# Variants of a minibinder against a Roseburia methyltransferase

The target was methyltransferase type 11 from Roseburia.

Target sequence: MTEASRAFAGEHGAMNNWDKIWKKRTAKIENRATVFEMFKELKRADGFDTQDVQGYYEAFFLQWECMAQRIETGCAGTIGSLYEIGCGSGVNLYLFSALKHVAVLGGLDYSKNLIRIAQSVVPEADVGCEEALRVPTELRYDVVLADSVFQYFNDADYGQKVLERMWAKAGKMVVVTEVHDQEKKDEHMAYRRKCVENYDEVYAGLDKTFYTREMFLQFAEEHGGRCEIVQPDNELYWNNRFVFDCYLYKE

Starting binder sequence: MKELSKEQLELLVEALKQFDGFQRRSEEEGLSDEEEEKFYDAFAPIFKGIRNGEITSKEEVHENFKERL

Predicted structure:
């Protein structure tokens, strides 16, 4: 069970407007109801258990749609190929296949068990069990994505090395979402300690790695690309206050 | 995700729901790594059976998990 799931429960019961927005969106995307159910179960397989929080899965699905739209725009309207670092159960790969019809998909994850699920759910994708730093860069993909993964790397130096590999593998874009913001670390930790009784005992040995926005901005400058830092604006997900999304475009 | 019927997708969802029930049981009973591995190993053949039209009902999904676990 993830920290986000545990800390989120019970604190965000006031977002009734998400139900209304979702119902309107669902009327436009009739065949998406079953895709949304797949999304929920794959998120649960990844350890994202939020069953007590009204509207949480709907908010995350909308957040995925916003990310996917930005990626699609960055690829001039068509995503030809996408590779995911830390693909877990394959939830993002599944959504890109089912809703954006991306024909060439790949990914890697540390968990052999989650990769077994991903291989079953997205059998056309090239997925394997491997460390992020060992991702092969010989075969390029339009987009290389890491969604809510960078906080699990050993330190920022390791994260930067992974970013180098992602850049080498990408043809058009590198996307790194839900990056834990070093500039907000003290506020983030204070919030977690306030919301989770005995936080330091419960999460001992589960420290997250924080990154500066400067690291990504400087990376883009050094590689001749462009960096767009985006603040997630979905307030239902409490962690969004303490993270940023990074879109790196190859020029 | 090409060419799957709505009915096939619903069966895949049903198969994934067995995972949620298994996770709860594993937490409550303290299942071994070997028991967990068997559960993860069951997904591939069940998903393939659904995609191939060999598994066509929720009851068959459940029975196929039961047979493998």
């Amino acid at each position: 069970m993830t920290e986000a799931s545990r800390a989120f429960a019970g604190e965000h019961g006031a977002m009734n407007n998400w139900d209304k927005i979702w119902k309107k969106r669902t009327a436009k995307i009739e065949n998406r109801a079953t895709v949304f159910e797949m999304f929920k179960e794959l998120k649960r397989a990844d350890g994202f258990d939020t069953q007590d929080v009204q509207g949480y899965y709907e908010a995350f699905f909308l957040q995925w749609e916003c990310m996917a739209q930005r990626i699609e725009t960055g690829c001039a309207g068509t995503i030809g190929s996408l590779y995911e670092i830390g693909c877990g159960s394959g939830v993002n790969l599944y959504l890109f296949s089912a809703l954006k019809h991306v024909a060439v998909l790949g990914g890697l994850d540390y968990s052999k068990n989650l990769i077994r699920i991903a291989q079953s759910v997205v059998p056309e994708a090239d997925v394997g069990c491997e460390e992020a730093l060992r991702v092969p860069t010989e075969l390029r993909y339009d987009v290389v994505l890491a969604d809510s993964v960078f906080q699990y790397f050993n330190d920022a130096d390791y994260g930067q090395k992974v970013l180098e590999r992602m850049w080498a593998k990408a043809g058009k874009m590198v996307v790194v979402t839900e990056v834990h913001d070093q500039e907000k670390k003290d506020e983030h930790m204070a919030y977690r300690r306030k919301c989770v009784e005995n936080y330091d005992e419960v999460y001992a040995g589960l420290d997250k790695t924080f990154y500066t926005r400067e690291m990504f901005l400087q990376f883009a400058e050094e590689h001749g690309g462009r960096c767009e830092i985006v603040q997630p604006d979905n307030e239902l997900y409490w962690n969004n206050r303490f993270v940023f999304d990074c879109y790196l475009y190859k020029e | 995700m090409k060419e799957l019927s709505k009915e096939q997708l619903e069966l895949l969802v049903e198969a994934l729901k067995q995972f949620d029930g298994f996770q709860r049981r594993s937490e409550e009973e303290g299942l071994s790594d070997e028991e967990e591995e068997k559960f993860y190993d069951a997904f591939a053949p069940i998903f393939k059976g659904i995609r191939n039209g060999e598994i066509t009902s929720k009851e068959e999904v459940h029975e196929n998990f039961k047979e493998r676990l």

All structures and outcomes were computational predictions, with nothing measured in the laboratory.

## 1. F43N

In the starting design, the first template, F43 on helix 2 rested against target I117. Its mutation to asparagine was computed to be unfavorable. The variant could not be placed reliably on the target, possibly because a small polar amide covers isoleucine poorly.

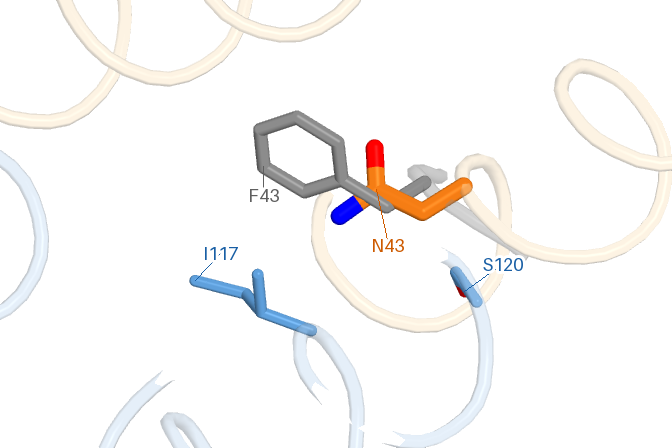
F43N is shown with the old side chain in gray, the new one in orange and target I117 and S120 in blue. Each close-up shows one of several predicted models, with close polar atoms joined by dashes; a bond that most other predictions lack is treated as absent in the text.

## 2. R51W

Binder R51, on helix 2, hydrogen-bonded to the backbone of target V121 and lay against P123. Tryptophan here gave a poorer predicted binder. No well-defined complex emerged, perhaps because the rigid indole could not reproduce the backbone bond made by the long, flexible arginine.

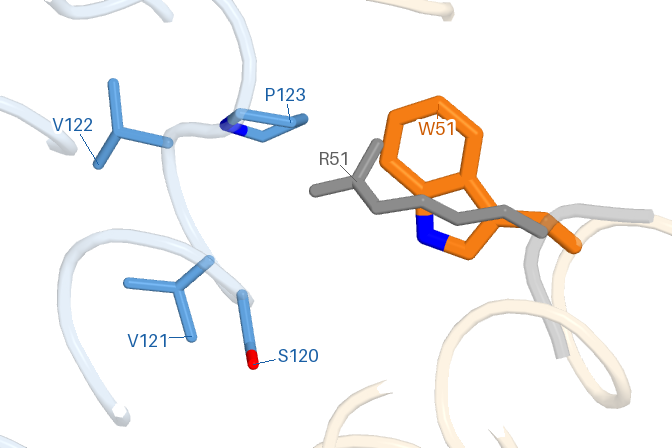
R51W is shown beside target S120, V121, V122 and P123.

## 3. R24Q

On binder helix 1, R24 only grazed target Q51. Replacing it with glutamine left predicted binding about the same. Q24 made no persistent target contact, suggesting that the position contributed little in this template.

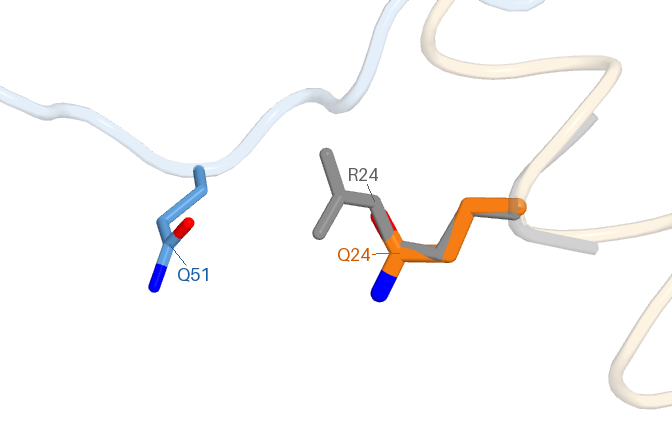
R24Q is shown with target Q51.

## 4. Y40L

Y40, on binder helix 2, leaned on target N113 and I117. Leucine in its place was computed to be neutral, and the template kept tyrosine. L40 contacted target N113 and R116, so a sizable hydrophobic side chain apparently sufficed without a ring or hydroxyl.

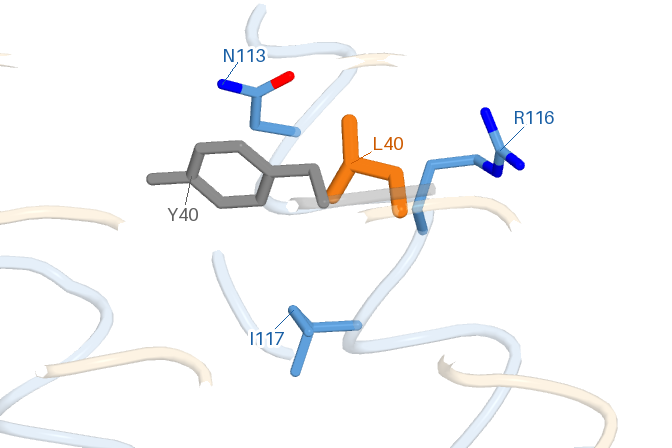
Y40L appears with target N113, R116 and I117.

## 5. E10N

Binder E10, on helix 1, made marginal contact with target T34. Asparagine brought neither a predicted gain nor a loss. N10 brushed the same threonine, and the negative charge seemed dispensable at this peripheral site.

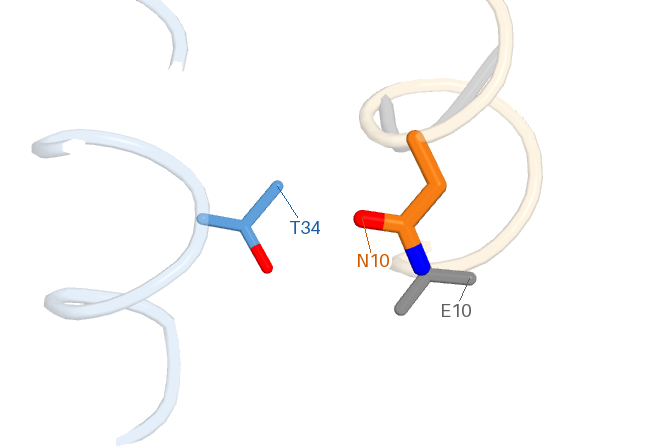
E10N is shown next to target T34.

## 6. Q23Y

Q23, on binder helix 1, just reached target R44. The tyrosine variant was a comparable predicted binder and was not retained. Y23 only skimmed target R44 and A45, probably burying too little of its ring to matter.

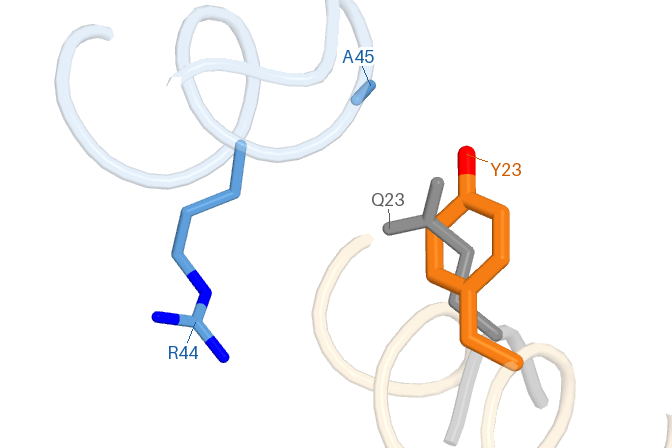
Q23Y is shown with target R44 and A45.

## 7. Y40S

Serine replaced binder Y40, whose ring lay over target N113 and I117. The result was a predicted loss, and no dependable binding arrangement was found. Unlike leucine, serine probably offered too little nonpolar surface to cover this stretch of target helix.

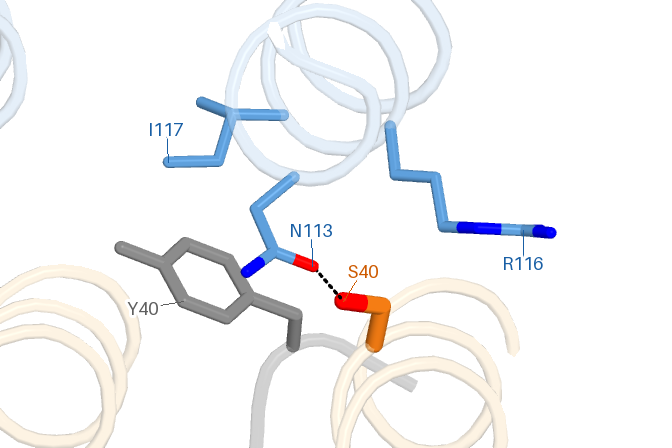
Y40S appears beside target N113, R116 and I117.

## 8. Y40D

The same tyrosine, in contact with target N113 and I117, was changed to aspartate. This was computed to be strongly unfavorable, and the binder's placement became uncertain. Although target R116 was nearby, aspartate likely added the cost of stripping water from a charge to the loss of hydrophobic packing.

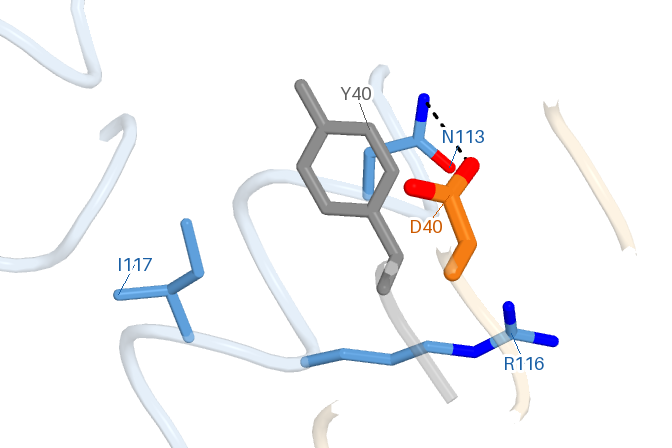
Y40D is shown with target N113, R116 and I117.

## 9. D20V

Binder D20, on helix 1, had only a glancing contact with target R44. Valine produced a large predicted gain, and this variant became the template.

V20 nestled against target R44 and A45. Nearby, binder Q23 gained a hydrogen bond to the backbone of target A45, while binder R24 gained one to the backbone of target R44 and a salt bridge with D49. Valine plausibly suited the alanine methyl group and the nonpolar stem of arginine better than a carboxylate did, seating the helix so that its neighbors could form polar contacts.

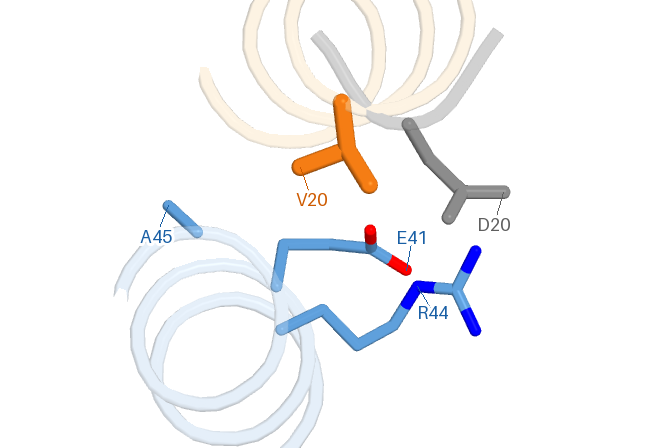
D20V is shown with target E41, R44 and A45.

## 10. A44R

In the new template, binder A44 on helix 2 lightly touched target S120. Arginine at this position was expected to hurt. It too made only slight contact with the serine, so the contacts did not explain the loss.

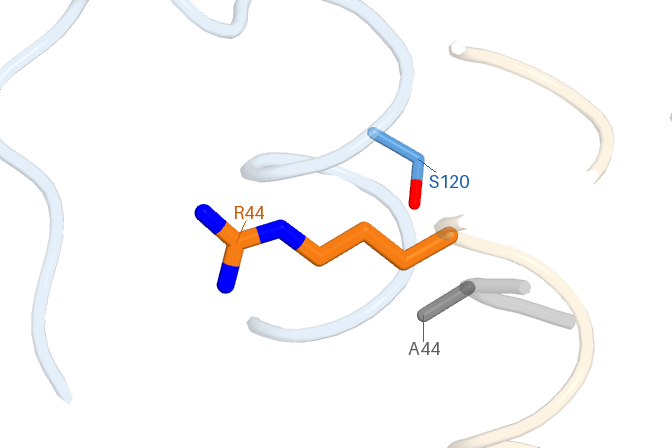
The binder mutation A44R appears beside target S120.

## 11. R24E

Binder R24 now bonded to the backbone of target R44 and paired with D49, although it also sat near the positive charge of R44. Reversing its charge with glutamate gave a poorer predicted binder.

E24 formed a salt bridge with target R44, which apparently did not compensate for the lost backbone bond and D49 pairing. The neutral result for R24Q had come from a template without those interactions.

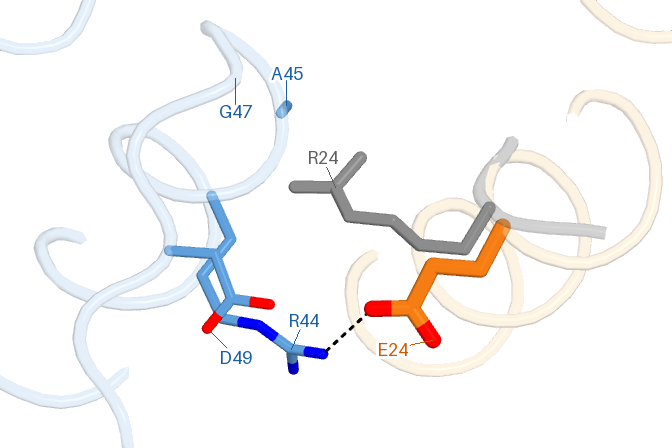
R24E is shown with target R44, A45, G47 and D49.

## 12. F43W

In this template, binder F43 fitted against target I117, S120 and V121. Enlarging it to tryptophan led to a predicted loss. W43 held no consistent contact with the target. Together with F43N, this suggested a site that needed a hydrophobic group but could not readily seat a larger ring.

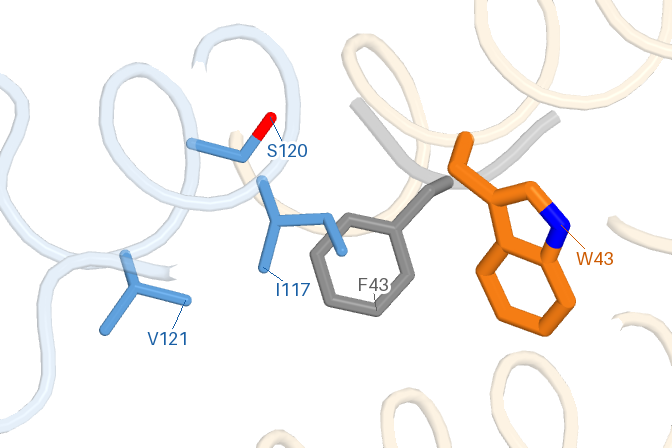
F43W appears with target I117, S120 and V121.

## 13. F47M

F47, on binder helix 2, lay against target S120 and V121. Methionine was computed to be favorable, making D20V/F47M the template. M47 kept both partners, while binder M1 lost a contact with target Y94. The flexible side chain may have fitted this surface better than a rigid ring, though the contacts alone did not account for the gain.

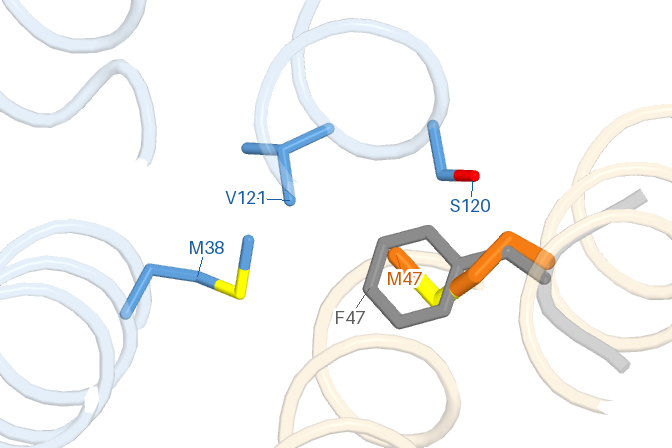
F47M is shown with target M38, S120 and V121.

## 14. Y40A

Binder Y40, now touching target N113, R116 and I117, was shortened to alanine. The mutation was expected to hurt.

A40 reached only target R116. Binder Q23 also lost its hydrogen bond and packing with target A45, although binder M1 regained contact with target Y94. As with serine and aspartate, the side chain was probably too short to provide the coverage of tyrosine or leucine.

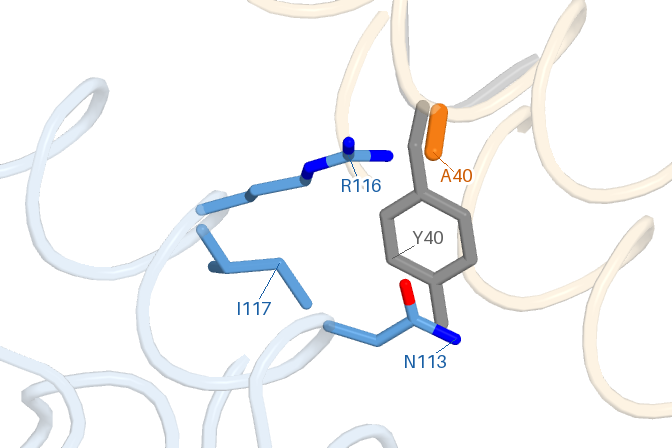
Y40A is shown beside target N113, R116 and I117.

## 15. F19I

On binder helix 1, F19 contacted target I117. Predicted binding was essentially unchanged with isoleucine, and the template stayed the same. I19 still met I117, and binder E37 gained a salt bridge with target K112. An aromatic ring thus seemed unnecessary here.

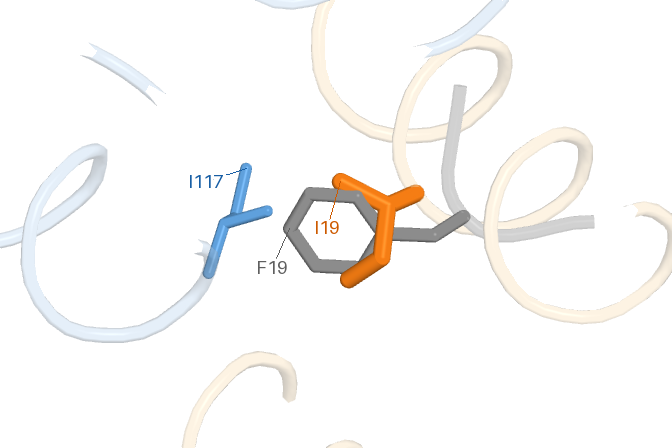
F19I appears with target I117.

## 16. L16F

L16, on binder helix 1, was tucked against target E41 and L42. Phenylalanine gave a much poorer predicted binder, with no reliably modelled complex. The broader, stiffer ring may have crowded a closely packed site and held the helices apart.

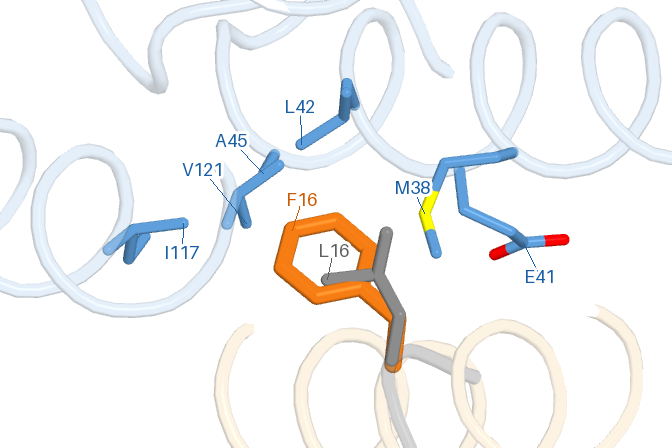
L16F is shown with target M38, E41, L42, A45, I117 and V121.

## 17. F19V

Binder F19, still resting on target I117, was changed to valine. This yielded a predicted gain and was carried forward.

V19 retained the I117 contact. On helix 2, binder E36 gained a hydrogen bond to target N113 and binder Y40 a backbone hydrogen bond with target R116, while binder E37 lost its salt bridge to R116. Binder R24 also came close to the like charge of target R44. Valine, smaller than both phenylalanine and isoleucine, may have let helix 2 settle differently against the target.

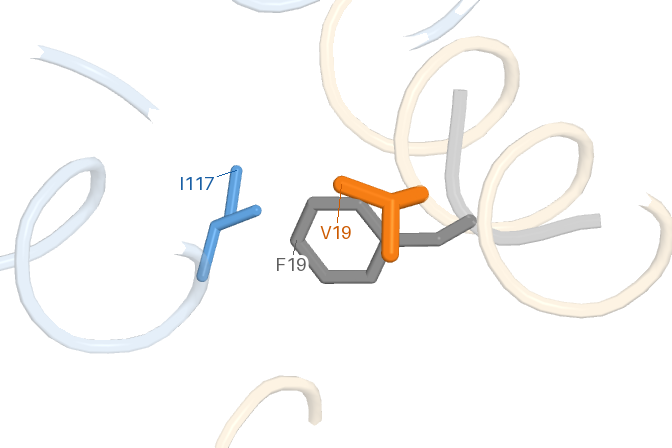
F19V is shown next to target I117.

## Final design and target preferences

The best variant was F19V/D20V/F47M, a far better predicted binder than the starting design, with a confidently modelled interface.

Final binder sequence: MKELSKEQLELLVEALKQVVGFQRRSEEEGLSDEEEEKFYDAFAPIMKGIRNGEITSKEEVHENFKERL

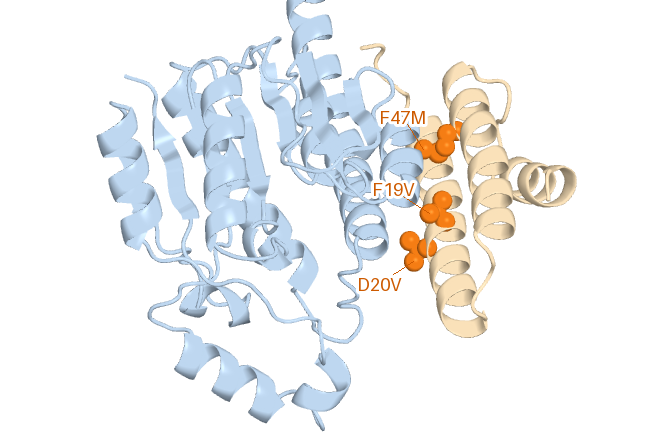
The whole final complex is shown with the target in pale blue, the binder in pale orange and the side chains changed by F19V/D20V/F47M as orange spheres.

The predictions favored hydrophobic side chains of well-matched size along both binder helices. On helix 1, these were leucine at 16 against target M38, E41 and L42, valine at 19 against I117, and especially valine at 20 against R44 and A45. On helix 2, they were tyrosine or leucine at 40 near target N113 and R116, phenylalanine at 43 against I117, and methionine at 47 against S120 and V121. Binder M1, L9, L12, V13, K17 and D41 also contacted the target but were not varied.

Around this core, the predictions favored keeping arginine at binder positions 24 and 51, where it reached the target backbone and, from 24, D49. They disfavored short side chains at 40, particularly aspartate, as well as aspartate at 20, asparagine at 43 and glutamate at 24 alongside V20. They also argued against added bulk in the form of phenylalanine at 16, arginine at 44 or tryptophan at 43 or 51.